The target is a bacteriophage protein, or possibly one domain of it. The site this antibody Fv faces is mostly helical.

Target sequence: MEISNDILEKLKNRLHILDEESDENLIEMIVSSIVKLKNTCGEFDINSNEQARELVFERVRYIYNDVLEHFERNFAREITDLQMRLFFESSEENEETKSDV

Starting design: VH: QVELVQSGAEVKKPGESLKISCKGSGYSFTDNVVGWVRQAPGKGLEWMGIILPSDSRIRYSPSFQGQVTISADKSISTAYLQWSSLKASDTAMYYCATDQEGIFSLAYWGQGTLVTVSS VL: DIALTQPASVSGSPGQSITISCTGTSSDVFRNDLVSWYQQHPGKAPKLMIYDASKRPSGVSNRFSGSKSGNTASLTISGLQAEDEADYYCSSIVLRHGQIVFGGGTKLTVL

Co-folded model of the target and the binder:
């Protein structure tokens, strides 16, 4: 999974990180957070889904500040909101493919 | 506390219309889904459909698409399940259920509405 | 064609452990961890026992545990008690199809 420079720069701006020394670690945190949130909430594209991207960035912030164990509790509503959105969006996609079956 | 209260039992004849209700309290009704689940006598649970009251987005099970209408009136925190023409095979217990913050699942259930359709 | 298969019945003695299986008919069924287990006593509404494959809601005994591997979810009840006698349903939110699916149910008898 490749993370665009745009995504990395948006994250760094959010975290107020000015140097490049953390870039490799931040990318790893982004990737792990995308994987975790897809497993919890369903498929999304971080480049186009702002709701999912905000949750990814918040999870990275929790990793970065060594408080990851609090993330799911503190963002339970936002996680549920994303699950609901992706559920209803998936139905629209599947409705299109259902016409072939 | 989260509570779903359903309308009372119904005894109907084939061909009659029916609308049953599910009133939620103790949580944000508009921010949570309401699902409808059918259980025919002696049978298992069947998902019928789900509505998000905030914007009235609905998904139906393929088995119930076109067979029932799901709706909600968020001003009174109430969801509805509606038939235009009942069949004897619609005899069942009907449950509404809602999710919980942090749990995308049917976490809280109403007491059920028994619908009996017979001549 | 999306379905969840459970055994019709299982039994165990007080104090023992039992496991109820739930197998999906396709790889799409358990692609995400959105798997739940419900307990239903006669004449009662279902009660959520497990969500997200393995998590317990507040107020559910730690005797109930869930897991998922491949296309099979499992509910394990340890230290069986008489009040565990009930019907148990697995359920999945199938995000690819925008559906919620229930298994056929398993009757647990405590002997």
């Amino acid at each position: 999974m490749e993370i665009s420079n745009d995504i990395l720069e948006k994250l760094k701006n959010r975290l107020h990180i000015l140097d490049e020394e953390s870039d490799e670690n931040l990318i790893e945190m982004i990737v792990s957070s995308i994987v975790k949130l897809k497993n919890t909430c369903g498929e999304f594209d971080i480049n186009s889904n702002e709701q999912a991207r905000e949750l990814v960035f918040e999870r990275v912030r929790y990793i970065y500040n060594d408080v990851l164990e609090h993330f799911e509790r503190n963002f339970a509503r936002e996680i549920t909101d994303l699950q609901m959105r992706l559920f209803f969006e998936s139905s629209e996609e599947n409705e299109e493919t259902k016409s072939d079956v | 506390q989260v509570e779903l209260v359903q309308s009372g039992a119904e005894v109907k004849k084939p061909g009659e219309s029916l609308k049953i209700s599910c009133k939620g309290s103790g949580y944000s009704f508009t921010d949570n889904v309401v699902g409808w689940v059918r259980q025919a006598p002696g049978k298992g649970l069947e998902w019928m459909g789900i509505i998000l009251p905030s914007d009235s987005r609905i998904r139906y099970s393929p088995s119930f698409q076109g067979q029932v209408t799901i709706s909600a009136d968020k001003s009174i925190s109430t969801a509805y399940l509606q038939w235009s023409s009942l069949k004897a095979s619609d005899t069942a217990m009907y449950y509404c259920a809602t999710d919980q913050e942090g749990i995308f699942s049917l976490a809280y259930w109403g007491q059920g509405t028994l619908v009996t359709v017979s001549s | 064609d999306i379905a969840l298969t459970q055994p019709a019945s299982v039994s165990g003695s007080p104090g023992q452990s039992i496991t109820i299986s739930c197998t999906g008919t396709s790889s799409d069924v358990f692609r995400n961890d959105l798997v739940s287990w419900y307990q239903q006593h006669p004449g009662k509404a279902p009660k959520l026992m497990i969500y997200d494959a393995s998590k317990r809601p507040s107020g559910v005994s730690n005797r109930f545990s869930g897991s998922k591997s491949g296309n099979t979810a499992s509910l394990t009840i340890s230290g069986l008690q008489a009040e565990d006698e009930a019907d148990y349903y697995c359920s999945s939110i199938v995000l690819r199809h925008g559906q919620i699916v229930f298994g056929g149910g398993t009757k647990l008898t405590v002997l």

All structures and binding effects here come from computation, not from measurement. Each chain is numbered sequentially; antibody residues are marked VH or VL, and unmarked residues are the target's.

Initially, VH lies against Met84, Phe87 and Phe88, while CDR-L3 reaches Cys41, Phe87, Ser90 and Asn94. Each candidate is built from, and compared with, the best design so far, called the parent sequence.

## Candidate 1

What does VH D31Y+F104Y do?

It is predicted to weaken binding. VH Asp31 has no steady contact, whereas VH Phe104 rests on Met84 and Phe87. An added hydroxyl may suit that nonpolar patch poorly, though no reliable pose confirms this.

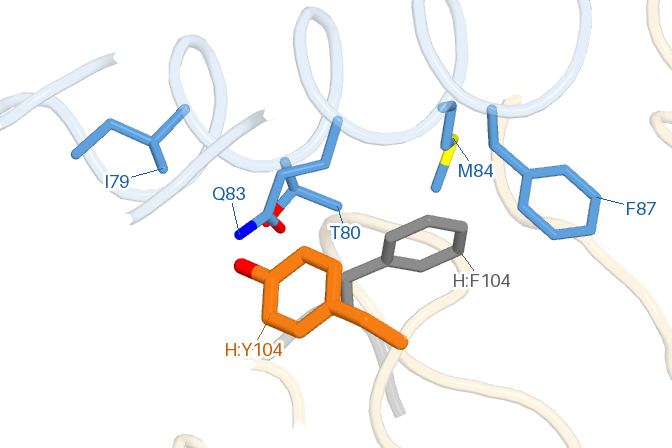
VH F104Y is overlaid on the parent pose near Met84 and Phe87, with the old side chain gray, the new one orange and target residues blue. In every panel, a dashed line is a polar contact in that particular model; only those that persist from model to model count as bonds in the text.

## Candidate 2

How does VL R96I+H97S+G98W fare?

Binding is predicted to diminish sharply. In the parent sequence, VL Arg96 makes a backbone hydrogen bond with Asn94, VL His97 leans on Asn94, and VL Gly98 grazes Phe87. The new contacts are uncertain, but tryptophan may crowd the loop.

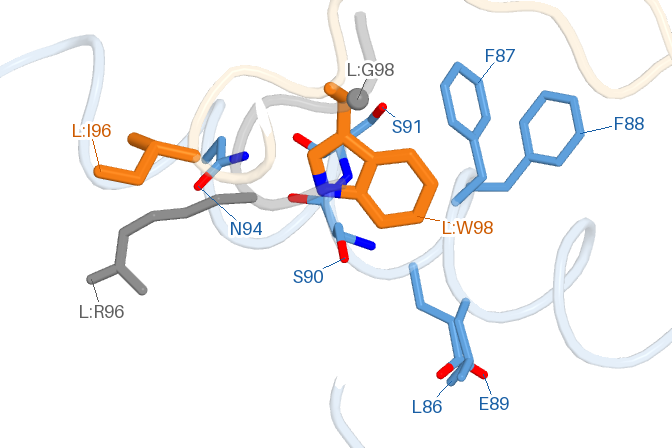
VL R96I+G98W is overlaid on the parent pose near Phe87 and Asn94.

## Candidate 3

What follows from VH D31L+R57A with VL G98F?

The set is computed to be highly unfavorable, and cannot be placed confidently. Removing the VH Arg57 side chain from Phe88 could be responsible, as could adding a ring at VL Gly98.

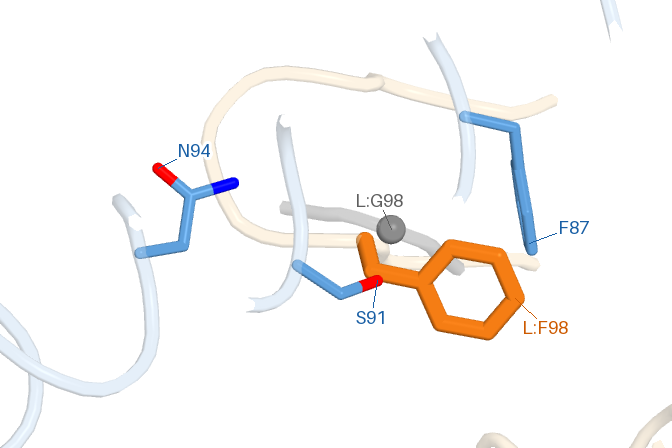
VL G98F is overlaid on the parent pose near Phe87, Ser91 and Asn94.

## Candidate 4

How does binding respond to VH R59Q+F104I with VL N32M?

It is predicted to weaken greatly. VH Arg59 lies against Phe87 and Phe88 and hydrogen-bonds to Ser91, while VH Phe104 covers Met84 and Phe87. Smaller side chains may leave this patch underfilled, although the new geometry is unreliable.

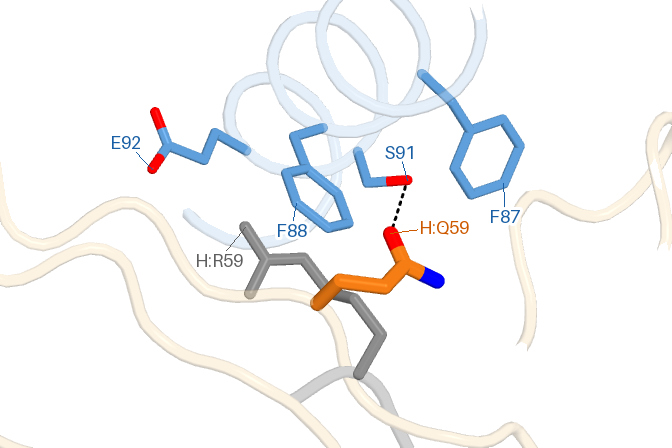
VH R59Q appears with Phe87, Phe88 and Ser91.

## Candidate 5

What about VH D99N+Q100K with VL Q99R?

These replacements are predicted to be harmless, without a gain, and are not kept. Neither new VH residue contacts the target steadily, and VL Arg99 only brushes Phe87, as glutamine does. The added positive charge probably sits too peripherally to matter.

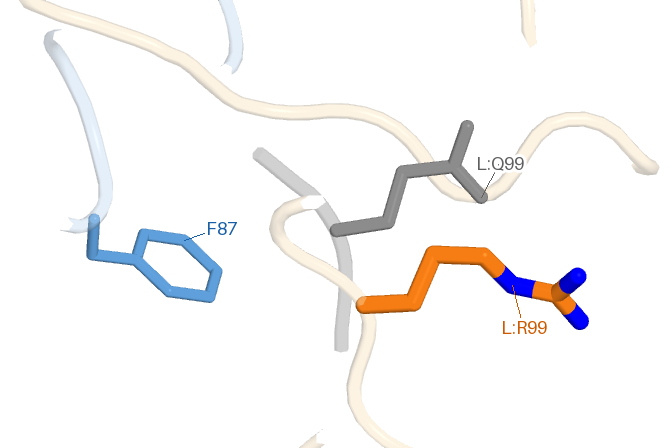
VL Q99R appears beside Phe87.

## Candidate 6

What happens with VH E101G and VL N32F?

The pair is predicted to impair binding. VH Glu101 has no stable partner, and VL Asn32 just reaches Asn39. Phenylalanine may fit that polar edge badly, but without a dependable pose the cause stays open.

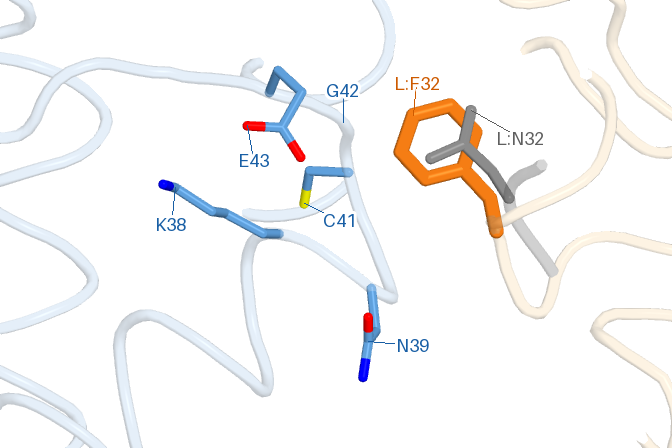
VL N32F appears with Lys38, Asn39 and Glu43.

## Candidate 7

How does VH F104T with VL R96T+G98I compare?

It is predicted to be very harmful, and its placement is uncertain. VH loses a ring against Met84 and Phe87, while CDR-L3 trades flexible glycine for a branched residue. Either could contribute.

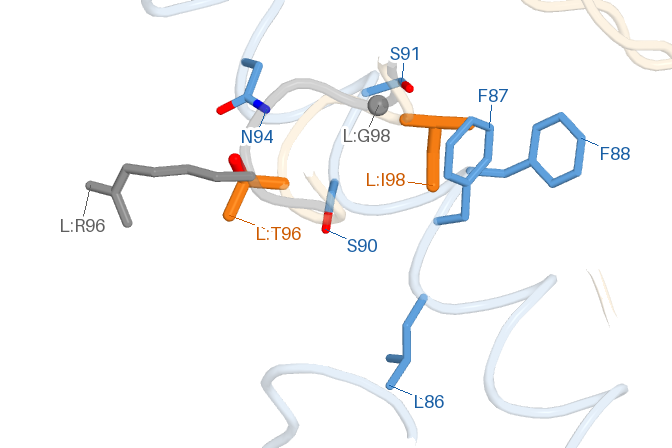
VL R96T+G98I is overlaid on the parent pose near Phe87, Ser90 and Asn94.

## Candidate 8

What comes of VH I103M with VL D33K?

Predicted binding is essentially unchanged, so the parent sequence stays. VH Ile103 skims Thr80, whereas methionine meets Gln83, Met84 and Phe87 in a shifted pose. VL position 33 remains without steady contact. Extra contact need not bring a predicted gain.

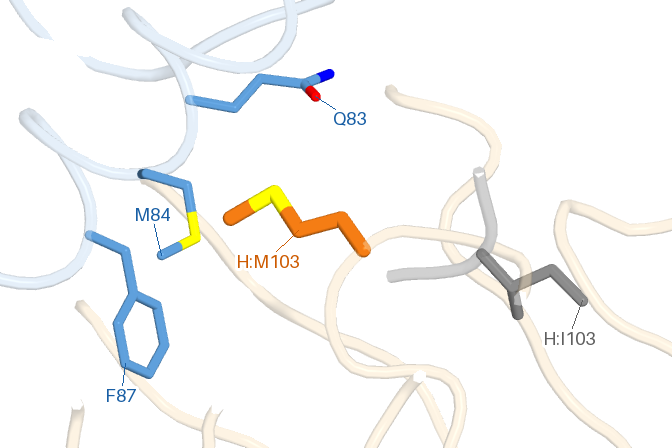
VH I103M appears with Gln83, Met84 and Phe87, the old binder overlaid on the new pose.

## Candidate 9

What is the effect of VH I50Y with VL N32Q?

It is computed to be strongly unfavorable. VH Ile50 sits against Phe88, where tyrosine may be too large. No trustworthy pose emerges, and the longer VL side chain near Asn39 could also matter.

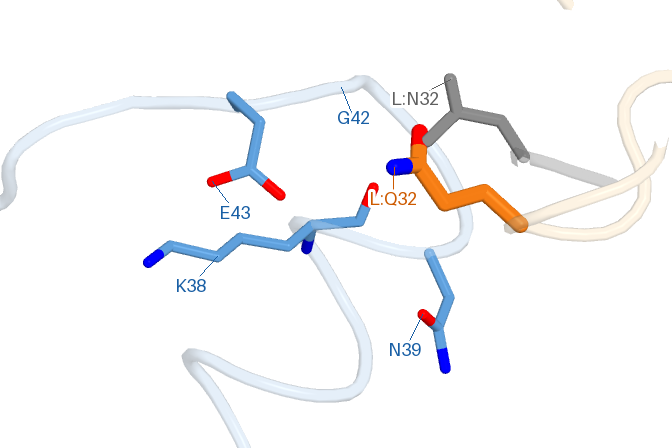
VL N32Q is overlaid on the parent pose near Asn39 and Glu43.

## Candidate 10

Where does VH R57E+E101G with VL Q99D lead?

This combination is predicted to diminish binding. VH Glu57 still meets Phe88, VL Asp99 still grazes Phe87, VH Gly101 gains a backbone hydrogen bond with Thr80, and VH Ile103 reaches Phe87. However, VH Trp47 and VL Leu95 lose Phe87, and VH Phe104 loses Met84. That lost hydrophobic packing plausibly outweighs the gains.

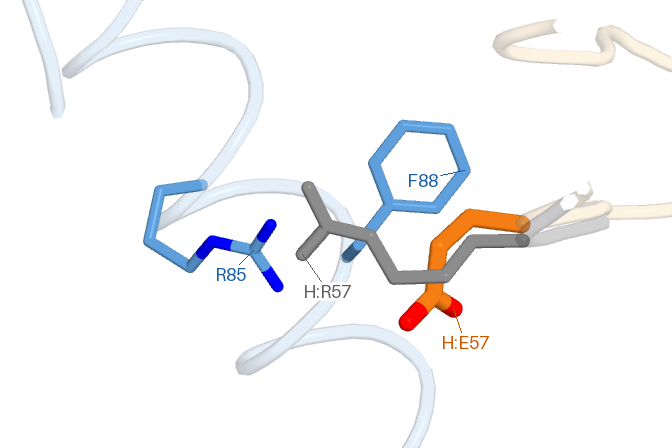
VH R57E appears with Arg85 and Phe88.

## Candidate 11

How does VL L34D+H97D perform?

It is predicted to be harmful. VL Leu34 lightly touches Thr40 and Gln83, and VL His97 rests on Asn94. Carboxylates may be costly to shield from water here, though their contacts cannot be assigned reliably.

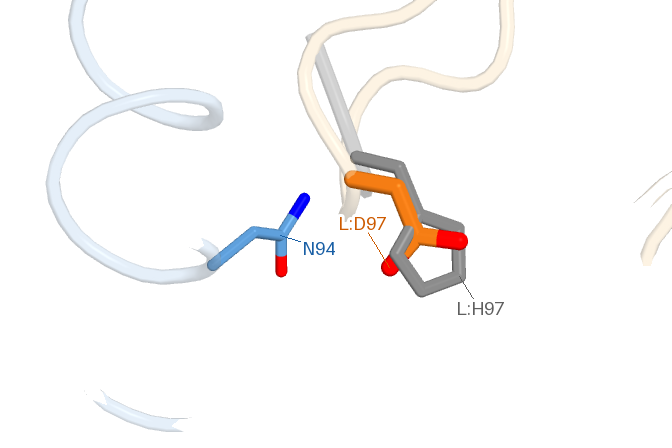
VL H97D is overlaid on the parent pose beside Asn94.

## Candidate 12

What does VL R96N+Q99R do?

It is predicted to improve binding and becomes the parent sequence. VL position 96 exchanges its backbone hydrogen bond for light contacts with Gly42, Glu43, Ser90 and Asn94. VL Arg99 brushes Glu92 as well as Phe87, and VL Leu95 gains packing against Gln83. The loop may settle better, but neither replacement is tested alone.

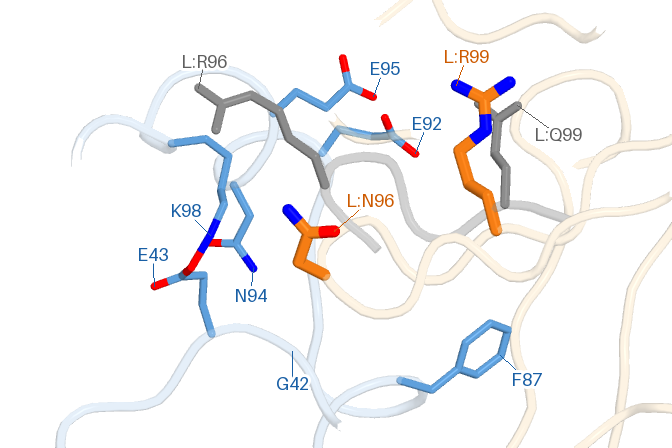
VL R96N+Q99R appears with Glu43, Phe87, Glu92 and Asn94.

## Candidate 13

How does VL R31K+N32M+N96Y fare?

The trio is predicted to weaken binding. VL Lys31 keeps arginine's hydrogen bond to Asn39 but loses its salt bridge with Glu43, VL Met32 gives up Thr40, and VL Tyr96 makes a backbone hydrogen bond with Asn94. As the pose shifts, VH Val33 gains Met84, VH Phe104 loses it, and VL Leu95 leaves Cys41 and Gln83. The losses probably dominate.

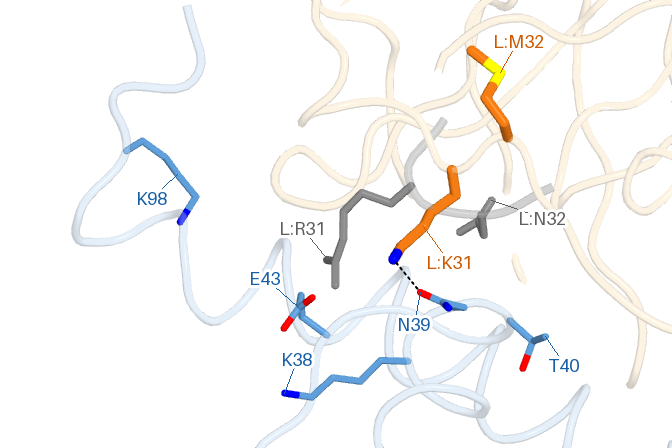
VL R31K+N32M appears with Asn39, Thr40 and Glu43.

## Candidate 14

What about VH R57W with VL H97I?

Together they are predicted to impair binding severely, leaving no credible pose. Tryptophan may be too bulky where VH Arg57 lies against Phe88. Isoleucine may also suit the polar neighbors of VL His97, including Ser90 and Asn94, poorly.

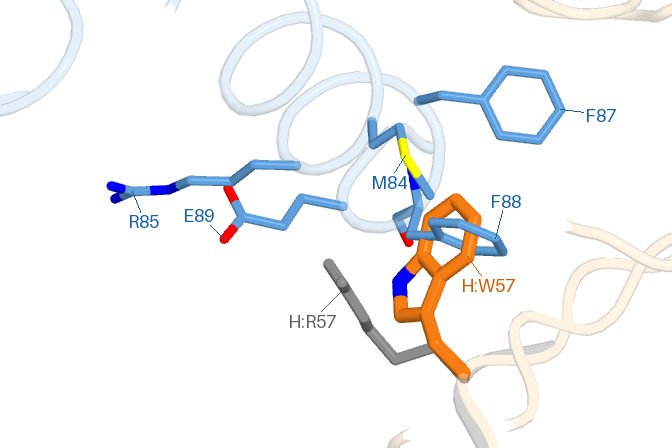
VH R57W is overlaid on the parent pose near Arg85 and Phe88.

## Candidate 15

What happens with VH L52F and VL A53V?

The pair is predicted to strengthen binding and is carried forward. VH Phe52 meets Met84 and Phe88, as leucine does, while VL position 53 has no steady contact either way. A better fit of the ring against methionine and phenylalanine is plausible, though the two replacements are not separated.

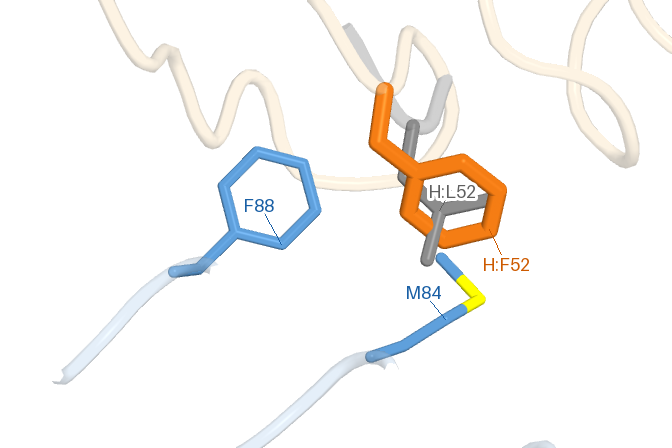
VH L52F appears with Met84 and Phe88.

## Candidate 16

What follows from VH G102T with VL I93V+H97R?

These replacements are predicted to boost binding, and all enter the parent sequence. VH position 102 still lacks a steady partner, and the smaller VL Val93 retains Phe87. VL position 97 keeps brushing Ser90 while trading Asn94 and Glu95 for Glu93. Arginine may suit this acidic stretch, but the contacts do not clearly explain the gain.

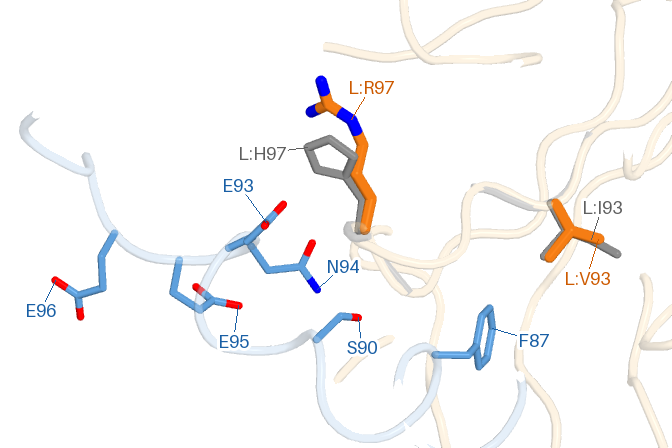
VL I93V+H97R appears with Phe87, Ser90 and Glu93.

## Candidate 17

How does VH R57S with VL R31K compare?

It is computed to be unfavorable. VH Ser57 still meets Phe88, and VH Arg59 gains Glu93. VL Lys31 keeps the Glu43 salt bridge but loses arginine's hydrogen bond to Asn39 and its packing against Lys38 and Asn39. Lysine seems less able to hold several partners at once, though the VH replacement may contribute.

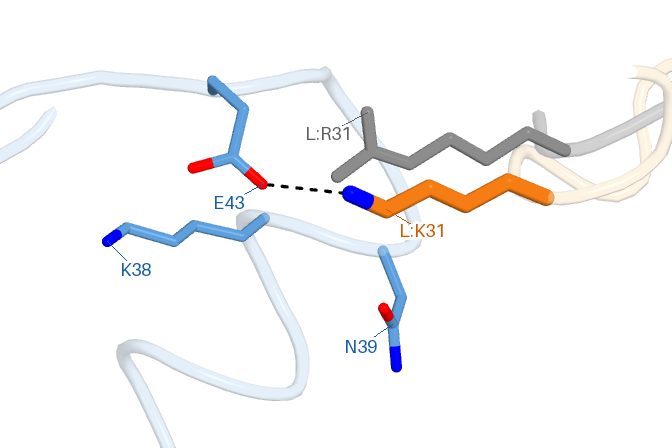
VL R31K appears with Lys38, Asn39 and Glu43.

## What the target wants

Candidate 16 is the best overall, carrying VH L52F+G102T and VL A53V+I93V+R96N+H97R+Q99R. Its interface is confidently modelled, and it is predicted to bind far better than the starting design.

Final design: VH: QVELVQSGAEVKKPGESLKISCKGSGYSFTDNVVGWVRQAPGKGLEWMGIIFPSDSRIRYSPSFQGQVTISADKSISTAYLQWSSLKASDTAMYYCATDQETIFSLAYWGQGTLVTVSS VL: DIALTQPASVSGSPGQSITISCTGTSSDVFRNDLVSWYQQHPGKAPKLMIYDVSKRPSGVSNRFSGSKSGNTASLTISGLQAEDEADYYCSSVVLNRGRIVFGGGTKLTVL

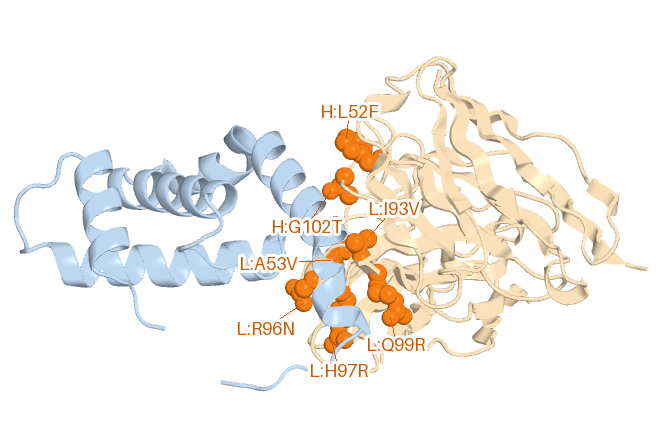
The final complex shows the target in pale blue, the binder in pale orange and side chains that differ from the start as orange spheres.

The predictions favor close hydrophobic coverage of Met84, Phe87 and Phe88. Aromatic VH Trp47, Phe52 and Phe104 provide it, together with aliphatic VH Val33, Ile50 and Ile103 and VL Val93, Leu95 and Ile100. The long side chains of VH Arg57 and VH Arg59 also lie against this patch.

At the polar edge, they favor VL Arg31, whose broad guanidinium group can engage both Asn39 and Glu43. Small polar residues accompany it, with VL Asn32 hydrogen-bonding to the Asn39 backbone and VL Asn96 against Glu43. VL Gly98 adds a backbone hydrogen bond with Ser90.

The predictions argue against bulk at VL position 98, lysine at VL position 31, larger residues at VL position 32, and the tested replacements of VH Ile50, Arg57, Arg59 and Phe104. Because every candidate combines replacements, each single-position preference remains an inference.